# A nanobody against a DUF995 protein from Rhodocyclales

The most distinctive residue of this site on the DUF995 domain-containing protein from Rhodocyclales is a strand tryptophan, which shares the surface with a serine-rich loop, a helical phenylalanine and a run of charged side chains. All structures and binding effects described here were computed, not measured.

Target sequence: MRKIIWLLLPAVASFAAVADEAGTRLSGEELKALVTGATVTHVSRSSGSLRRWKNEPDGNFMATSDNKKFGSAMGTQSGTSPGTWSISDEGKFCVRIDWKRVEEKWCAYIVRAADGGYYLNSVEPGREIEFSK

Starting nanobody: EVQLQASGGGFVQPGGSLRLSCAASGSTLSNYNVGWFRQAPGKEREFVSAISSDDGGTSYYADSVKGRFTISRDNSKNTVYLQMNSLRAEDTATYYCAPVLIYGNSFVPLYWGQGTQVTVSS

Backbone model:
Amino acid sequence: MRKIIWLLLPAVASFAAVADEAGTRLSGEELKALVTGATVTHVSRSSGSLRRWKNEPDGNFMATSDNKKFGSAMGTQSGTSPGTWSISDEGKFCVRIDWKRVEEKWCAYIVRAADGGYYLNSVEPGREIEFSK
Amino acid sequence: EVQLQASGGGFVQPGGSLRLSCAASGSTLSNYNVGWFRQAPGKEREFVSAISSDDGGTSYYADSVKGRFTISRDNSKNTVYLQMNSLRAEDTATYYCAPVLIYGNSFVPLYWGQGTQVTVSS
């Protein structure tokens, strides 16, 4: 009877582990292993642009963007924009990109879906992000 | 339909700080991308900063304000904030908030509300 109180602690841990039933949030250590040196491919949900960069180990990158919705030429655009990546104290993947005339900034948890895909914050259409090495 | 009201403007010395508020009524602000724009006398209205409607919120900053201004969203208060630090005389303008469409790095305001005056002078 008194050892049943001990079982409540595992149940509380189970609640923490089921923060998103569609996938599992990466820890800061898992995230660092995934993103360091990785090529990132991401379609921004807010802007609709396709972005690609390589996370250099020093925290820097050069990003390309395809802005097809704004009359960009089909395929690859010439030129790149500098950016930085980091992992926050909360274990989020953080990005700053210095586009021409505007700086973009975001931080997001990386969630691994059951099929092995990665998502920003939660497993939802439009939040996909790819990491390749 | 969302109704946005900008507030928090005032008179401040160079190097000072102000926080502007963009409060929403009539709808939930979490469904909208929100942008800040400003217009100085004799100039066209220009983009300052934007925050996307996504849960994490992507922030965007014009080059003239990056590193000095911070946009944030508090969905529990149905409000977007613009924290303006290290203010300069060139930041003097009427500031407007608006719901925006975001296309690449372009920000298209859907409509305008009343602005709030920011004056930076010694």

Numbering is sequential along each chain and follows no antibody scheme. At the start, the binder's Ser59, Tyr61 and Asp63 paired backbone to backbone with target Lys105, Glu103 and Arg101. CDR2 aspartates met target arginines, while CDR3 reached target Ser47, Phe70 and that tryptophan, Trp99. Each round altered the baseline, meaning the best design so far.

## The CDR2 aspartates and the target's serine loop

With Asp54→Glu, Asp55→Tyr and Gly56→Leu applied, predicted binding was greatly reduced. The aspartates had formed salt bridges with target Arg45 and Arg127, respectively, and the variant could not be placed reliably. Losing a charge while adding bulk to CDR2 may have been responsible.

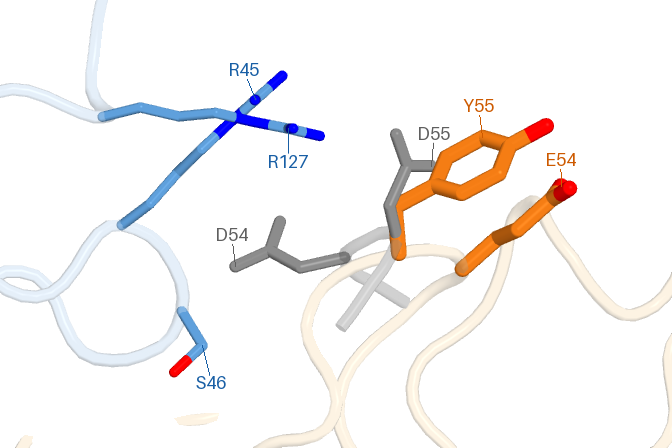
Asp55→Tyr and Asp54→Glu are overlaid on the earlier pose, with old side chains gray, new ones orange, and target Arg45, Ser46 and Arg127 blue. In every panel, a dashed line is a polar contact in that particular model; a bond that most other predictions lack is treated as absent in the text.

The computed effect of Asp54→Lys, Gly104→Ser and Ser106→Gly on binding was strongly unfavorable. No dependable complex emerged. Lysine would have faced target Arg45 with a like charge, and serine added a side chain where the binder's backbone had hydrogen-bonded to target Ser47. Either could have contributed.

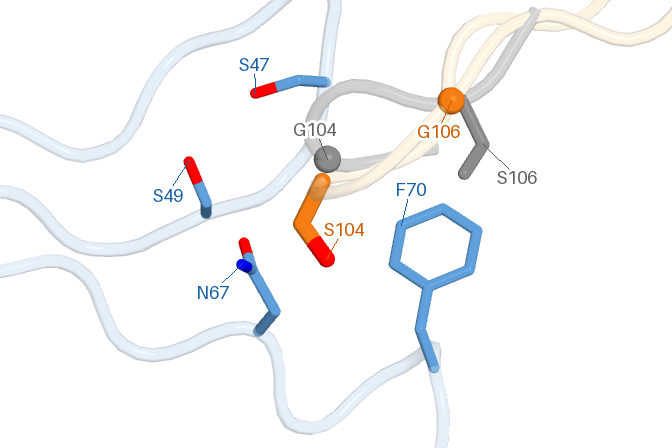
Gly104→Ser and Ser106→Gly are overlaid on the earlier pose beside target Ser47, Ser49, Asn67 and Phe70.

Making Gly57→Asn, Ile102→Leu and Ser106→Val sent predicted binding sharply down. Binder Ile102 had rested against target Ser46 and Ser47, whereas the other two positions made only glancing contact. Leucine keeps the hydrophobicity but moves the branch point, so shape may have mattered, though the variant's placement was too uncertain to tell.

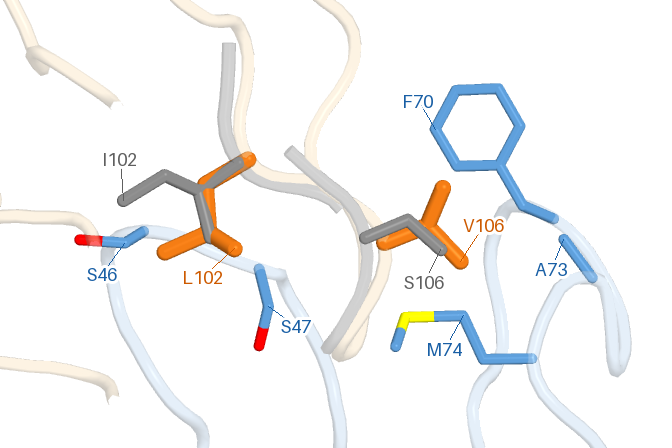
Ile102→Leu and Ser106→Val are shown with target Ser46, Ser47, Phe70 and Met74.

In the variant carrying Thr58→Asn, Ser59→Gly and Gly104→Tyr, the modelled interaction was severely weakened. Binder Thr58 had lain against target Glu104 and Trp106, next to the backbone pairing made by binder Ser59. No convincing binding mode remained, perhaps because asparagine and glycine support an extended strand poorly.

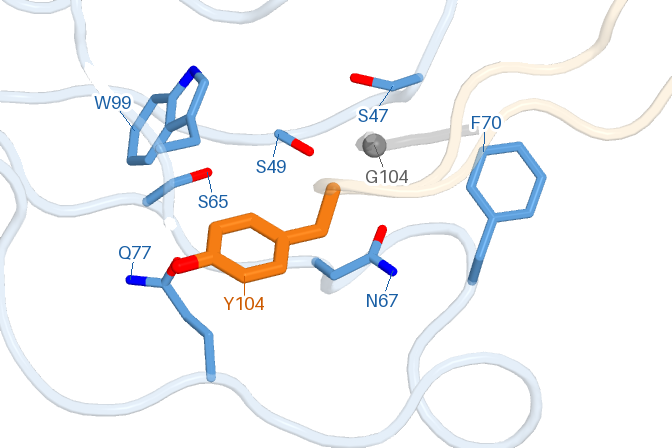
Gly104→Tyr appears among target Ser47, Ser49, Asn67, Phe70 and Trp99.

## Around target Trp99 and Phe70

When Gly56→Ala, Asn105→Leu and Ser106→Thr were introduced, predicted binding improved greatly, and this variant became the baseline. Binder Asn105 had hydrogen-bonded to target Trp99 and touched Val102; leucine gave up both but stayed against the tryptophan, whose broad ring suits a nonpolar partner. Binder Thr106 met target Met74, and binder Ala56 brushed target Trp106, Cys107, Ala108 and Asn121. Binder Asp54 lost its salt bridge to target Arg45. Better nonpolar packing plausibly outweighed that loss, although no single substitution can take the credit.

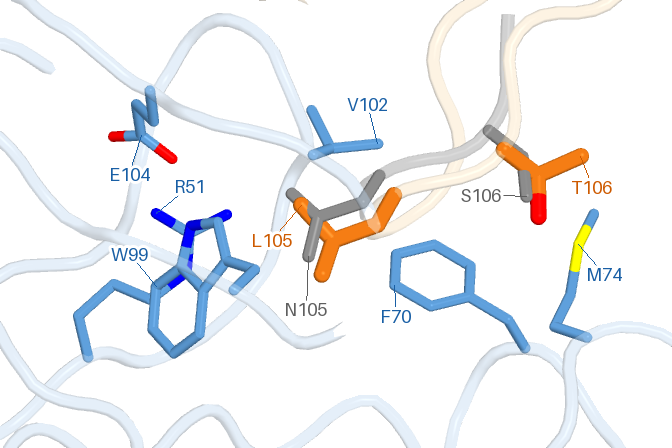
Asn105→Leu and Ser106→Thr are shown with target Phe70, Met74, Trp99 and Val102.

With Ile102→Asn, Tyr103→Ala and Leu105→Phe applied, binding was expected to be much reduced. Binder Asn102 still met the serine loop, and Phe105 reached target Trp99 and Val102, but alanine abandoned the tyrosine's contacts with target Phe70 and Met74. Binder Gly104 also lost its backbone bond to target Ser47, and binder Phe107 left target Val102, suggesting that CDR3 had shifted.

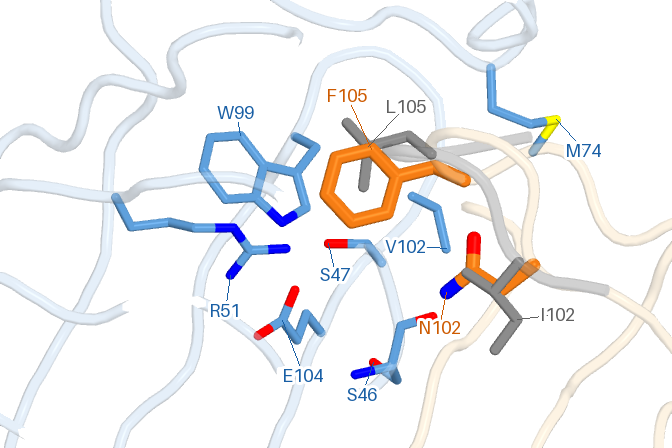
Leu105→Phe and Ile102→Asn are drawn with target Ser46, Ser47, Trp99 and Val102.

The predicted effect of Leu29→Ile, Ala56→Asp and Thr106→Ser was highly unfavorable. The variant found no settled position. Binder residue 29 had made no lasting contact, so the likelier causes were the new charge near target Trp106 and Ala108, or the removal of a methyl group beside target Met74.

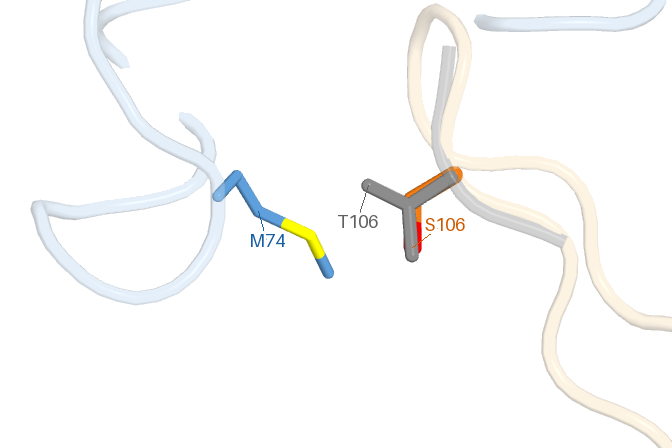
Thr106→Ser is overlaid on the earlier pose next to target Met74.

Making Thr28→Pro, Leu29→Ile and Tyr103→Arg raised predicted binding, and all three were carried into the new baseline. Arginine kept the tyrosine's contact with target Phe70 but not with Met74; its long, cationic side chain is a reasonable partner for an aromatic ring. Binder Leu105 gained contact with target Asn67. Neither CDR1 residue engaged the target steadily, so any contribution from them was presumably indirect, and the contacts only partly explain the gain.

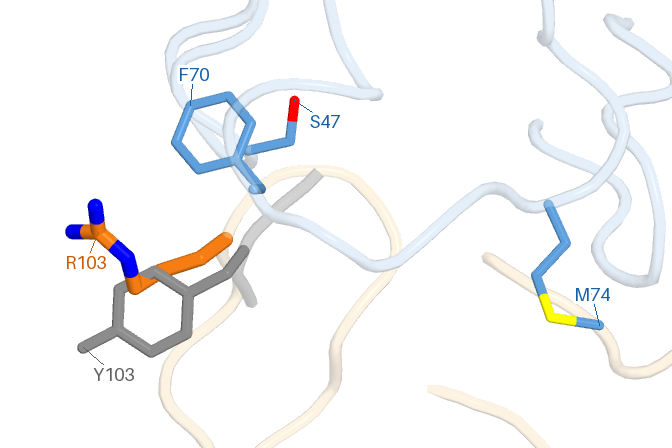
Tyr103→Arg is shown with target Ser47, Phe70 and Met74.

## The tips of CDR2 and CDR3

In the Asp55→Pro, Gly104→Ser and Leu105→Trp variant, the computed interaction was much weaker. Proline removed the charge that paired with target Arg127. Tryptophan may also have been too large for a position where leucine had fitted against target Asn67 and Trp99, with a backbone hydrogen bond to Ser72. The modelled complex was too uncertain to separate these possibilities.

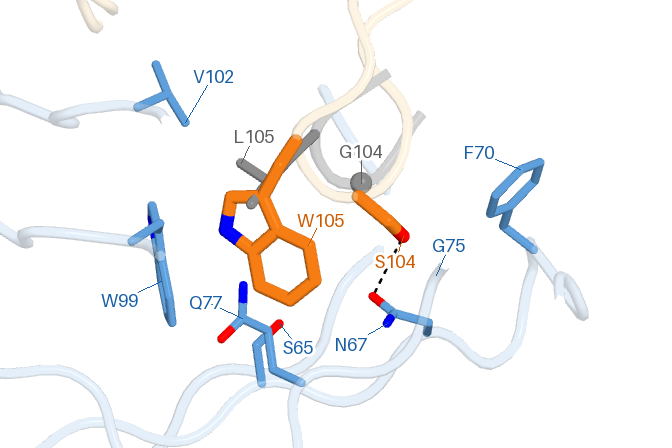
Leu105→Trp and Gly104→Ser appear with target Asn67, Phe70, Trp99 and Val102.

When Ala56→Gly, Ile102→Glu and Thr106→Val entered the baseline, predicted binding weakened drastically. No trustworthy arrangement was found. Binder residues 56 and 106 had only grazed the target in this baseline, so suspicion falls on burying a carboxylate where isoleucine had covered target Ser46 and Ser47.

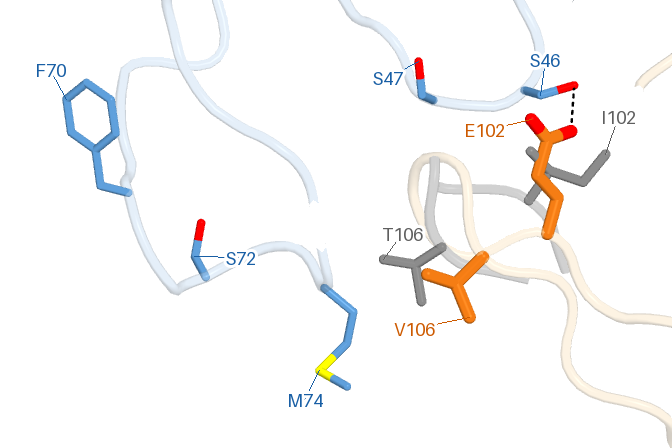
Ile102→Glu and Thr106→Val are shown with target Ser46, Ser47, Phe70 and Ser72.

With Asp55→Gln, Ala56→Val and Arg103→Leu applied, modelled binding was far poorer. The nanobody docked differently: its Gln55 had no stable partner, its Val56 met target Pro125, and its residue 103 moved from target Phe70 to Val102 and Glu104. Removing the salt bridge to target Arg127 may have helped release the original orientation.

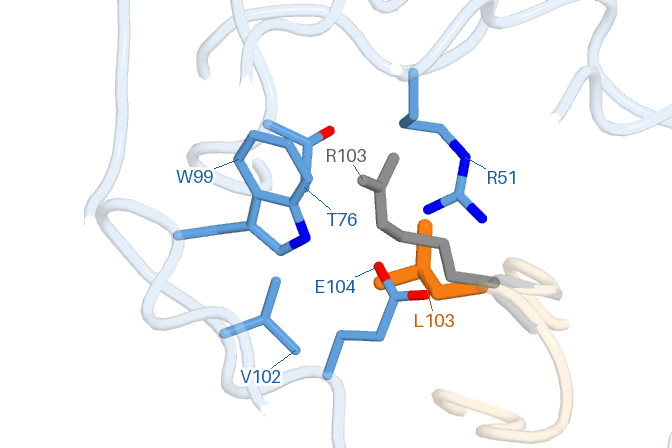
Arg103→Leu is shown near target Trp99, Val102 and Glu104, with the old binder laid onto the new pose.

## Target Ser46, Ser47 and the neighbouring strands

The predicted effect of Ser52→Asp, Gly57→Ser and Phe107→Leu was very unfavorable. Binder Asp52 gained a hydrogen bond to target Ser46, but binder Tyr60 lost its own to that serine, and the smaller Leu107 no longer reached target Val102. The backbone bond from binder Asp63 to target Arg101 also went, as did the contact between binder Leu105 and target Asn67. The new bond apparently could not repay these losses.

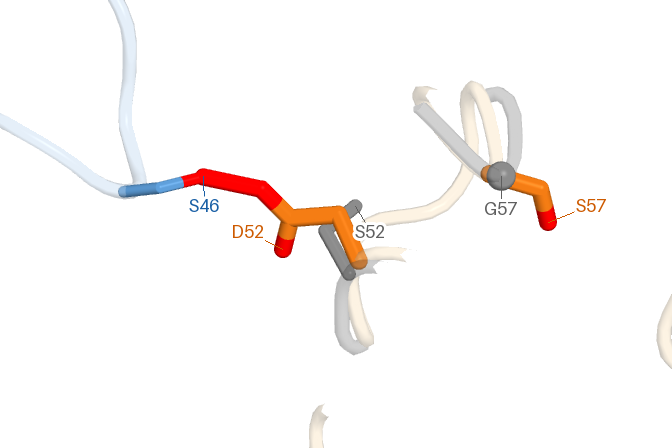
Ser52→Asp and Gly57→Ser are drawn with target Ser46.

Making Arg103→Met, Gly104→Glu and Leu105→Tyr lowered expected binding steeply. This stretch of CDR3 had held target Phe70, Ser47 and Trp99, and once it was rewritten the nanobody could not be docked with any certainty. Added bulk and a reversed local charge were both plausible causes.

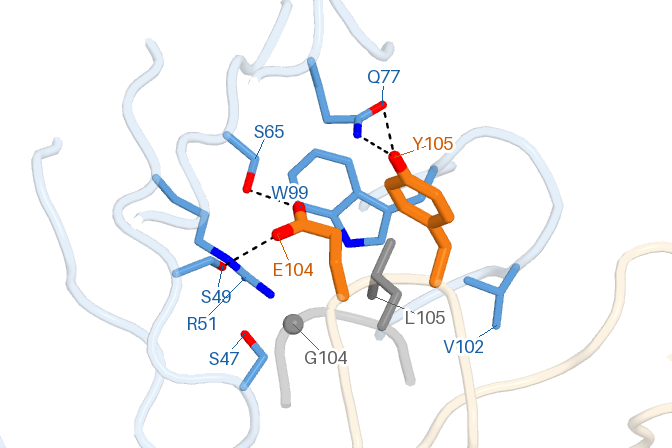
Gly104→Glu and Leu105→Tyr appear among target Ser47, Ser49, Arg51 and Trp99.

In the Thr58→Glu, Gly104→Tyr and Thr106→Tyr variant, the predicted interaction was weakened, though not drastically. Binder Tyr104 kept the backbone bond to target Ser47 and spread across Gly48, Ser49, Asn67, Lys69 and Phe70, so a large residue could fit there. Binder Tyr106 reached target Met74. Binder Glu58 hydrogen-bonded to target Ser44 and Ser46 but sat close to the like charge of target Glu104. That repulsion may have outweighed the gains, along with contacts lost between binder Asp55, Asp63 and Leu105 and target Asn121, Arg101 and Asn67, respectively.

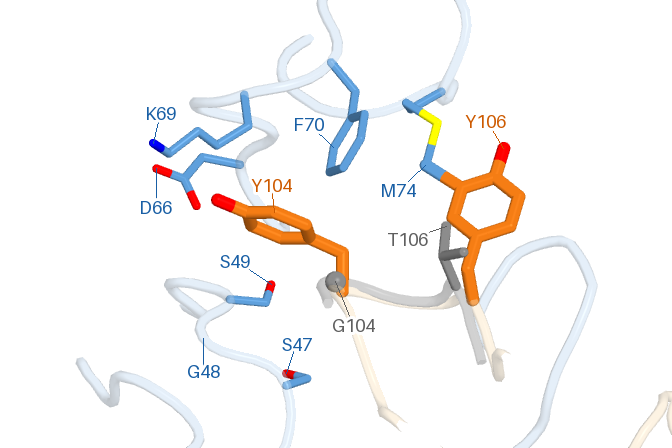
Gly104→Tyr and Thr106→Tyr are shown with target Ser47, Gly48, Lys69, Phe70 and Met74.

When Asp54→Ser, Ile102→Asn and Thr106→Met were introduced, computed binding fell a long way. Binder residues 54 and 106 had little contact before or after. Binder Asn102 hydrogen-bonded to target Ser46, yet binder Gly104 lost its backbone bond to target Ser47, and packing against target Asn121 and Asn67 lapsed. The Ser47 bond had also vanished in the earlier round with Asn102, hinting that asparagine there pulls the loop out of register.

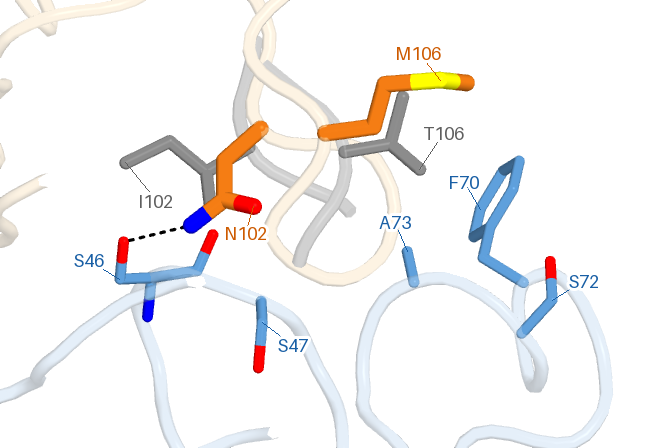
Ile102→Asn and Thr106→Met are drawn with target Ser46, Ser47, Phe70 and Ser72.

With Thr58→Glu, Ile102→Val and Arg103→Lys applied, predicted binding was greatly reduced. Binder Glu58 again bonded to target Ser44 and Ser46 while approaching target Glu104. Valine retained the serine-loop contacts, but lysine only skimmed target Ser47 and Phe70. Charge repulsion and a looser hold on the phenylalanine probably combined.

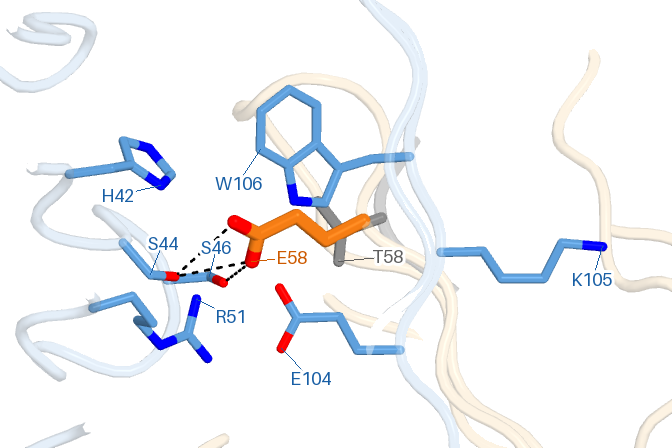
Thr58→Glu is shown with target Ser44, Ser46, Glu104 and Trp106.

## The whole interface

The best design came from the eighth round and was predicted to bind far better than the start, with a confidently modelled interface. It carried Thr28→Pro, Leu29→Ile, Gly56→Ala, Tyr103→Arg, Asn105→Leu and Ser106→Thr.

Its sequence: EVQLQASGGGFVQPGGSLRLSCAASGSPISNYNVGWFRQAPGKEREFVSAISSDDAGTSYYADSVKGRFTISRDNSKNTVYLQMNSLRAEDTATYYCAPVLIRGLTFVPLYWGQGTQVTVSS

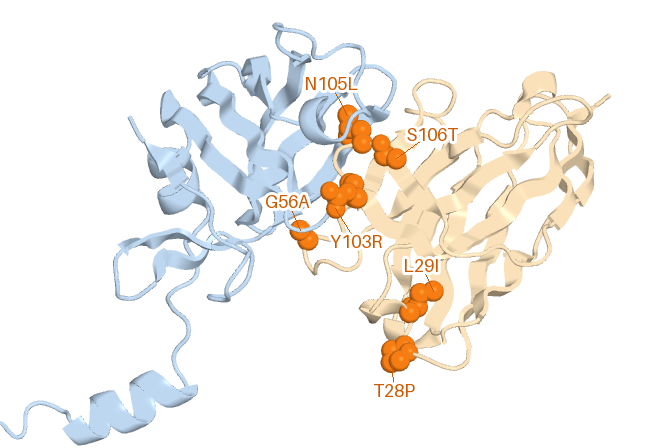
The final complex is shown with the target pale blue, the binder pale orange, and side chains that differ from the start as orange spheres.

The predictions favor a binder whose Ser59, Tyr61 and Asp63 pair with the target backbone from Arg101 to Lys105. Framework side chains support this, with Tyr60 bonding to target Ser46 and Lys66 bridging to target Asp98. In CDR2 they favor aspartate at 55 for target Arg127, a small alanine at 56, and neutral threonine at 58 beside target Glu104. The salt bridge to target Arg45 appeared dispensable.

In CDR3 they favor nonpolar isoleucine at 102 against the serine loop, arginine at 103 on target Phe70, glycine at 104 bonded through its backbone to target Ser47, leucine at 105 against target Trp99 and Asn67, threonine at 106, and aromatic phenylalanine at 107 on target Val102. They disfavor acids at binder positions 56, 58 and 102, larger rings at 105, and new side-chain hydrogen bonds gained at the expense of backbone pairing. Because the substitutions always came in groups, each single-position preference remains an inference.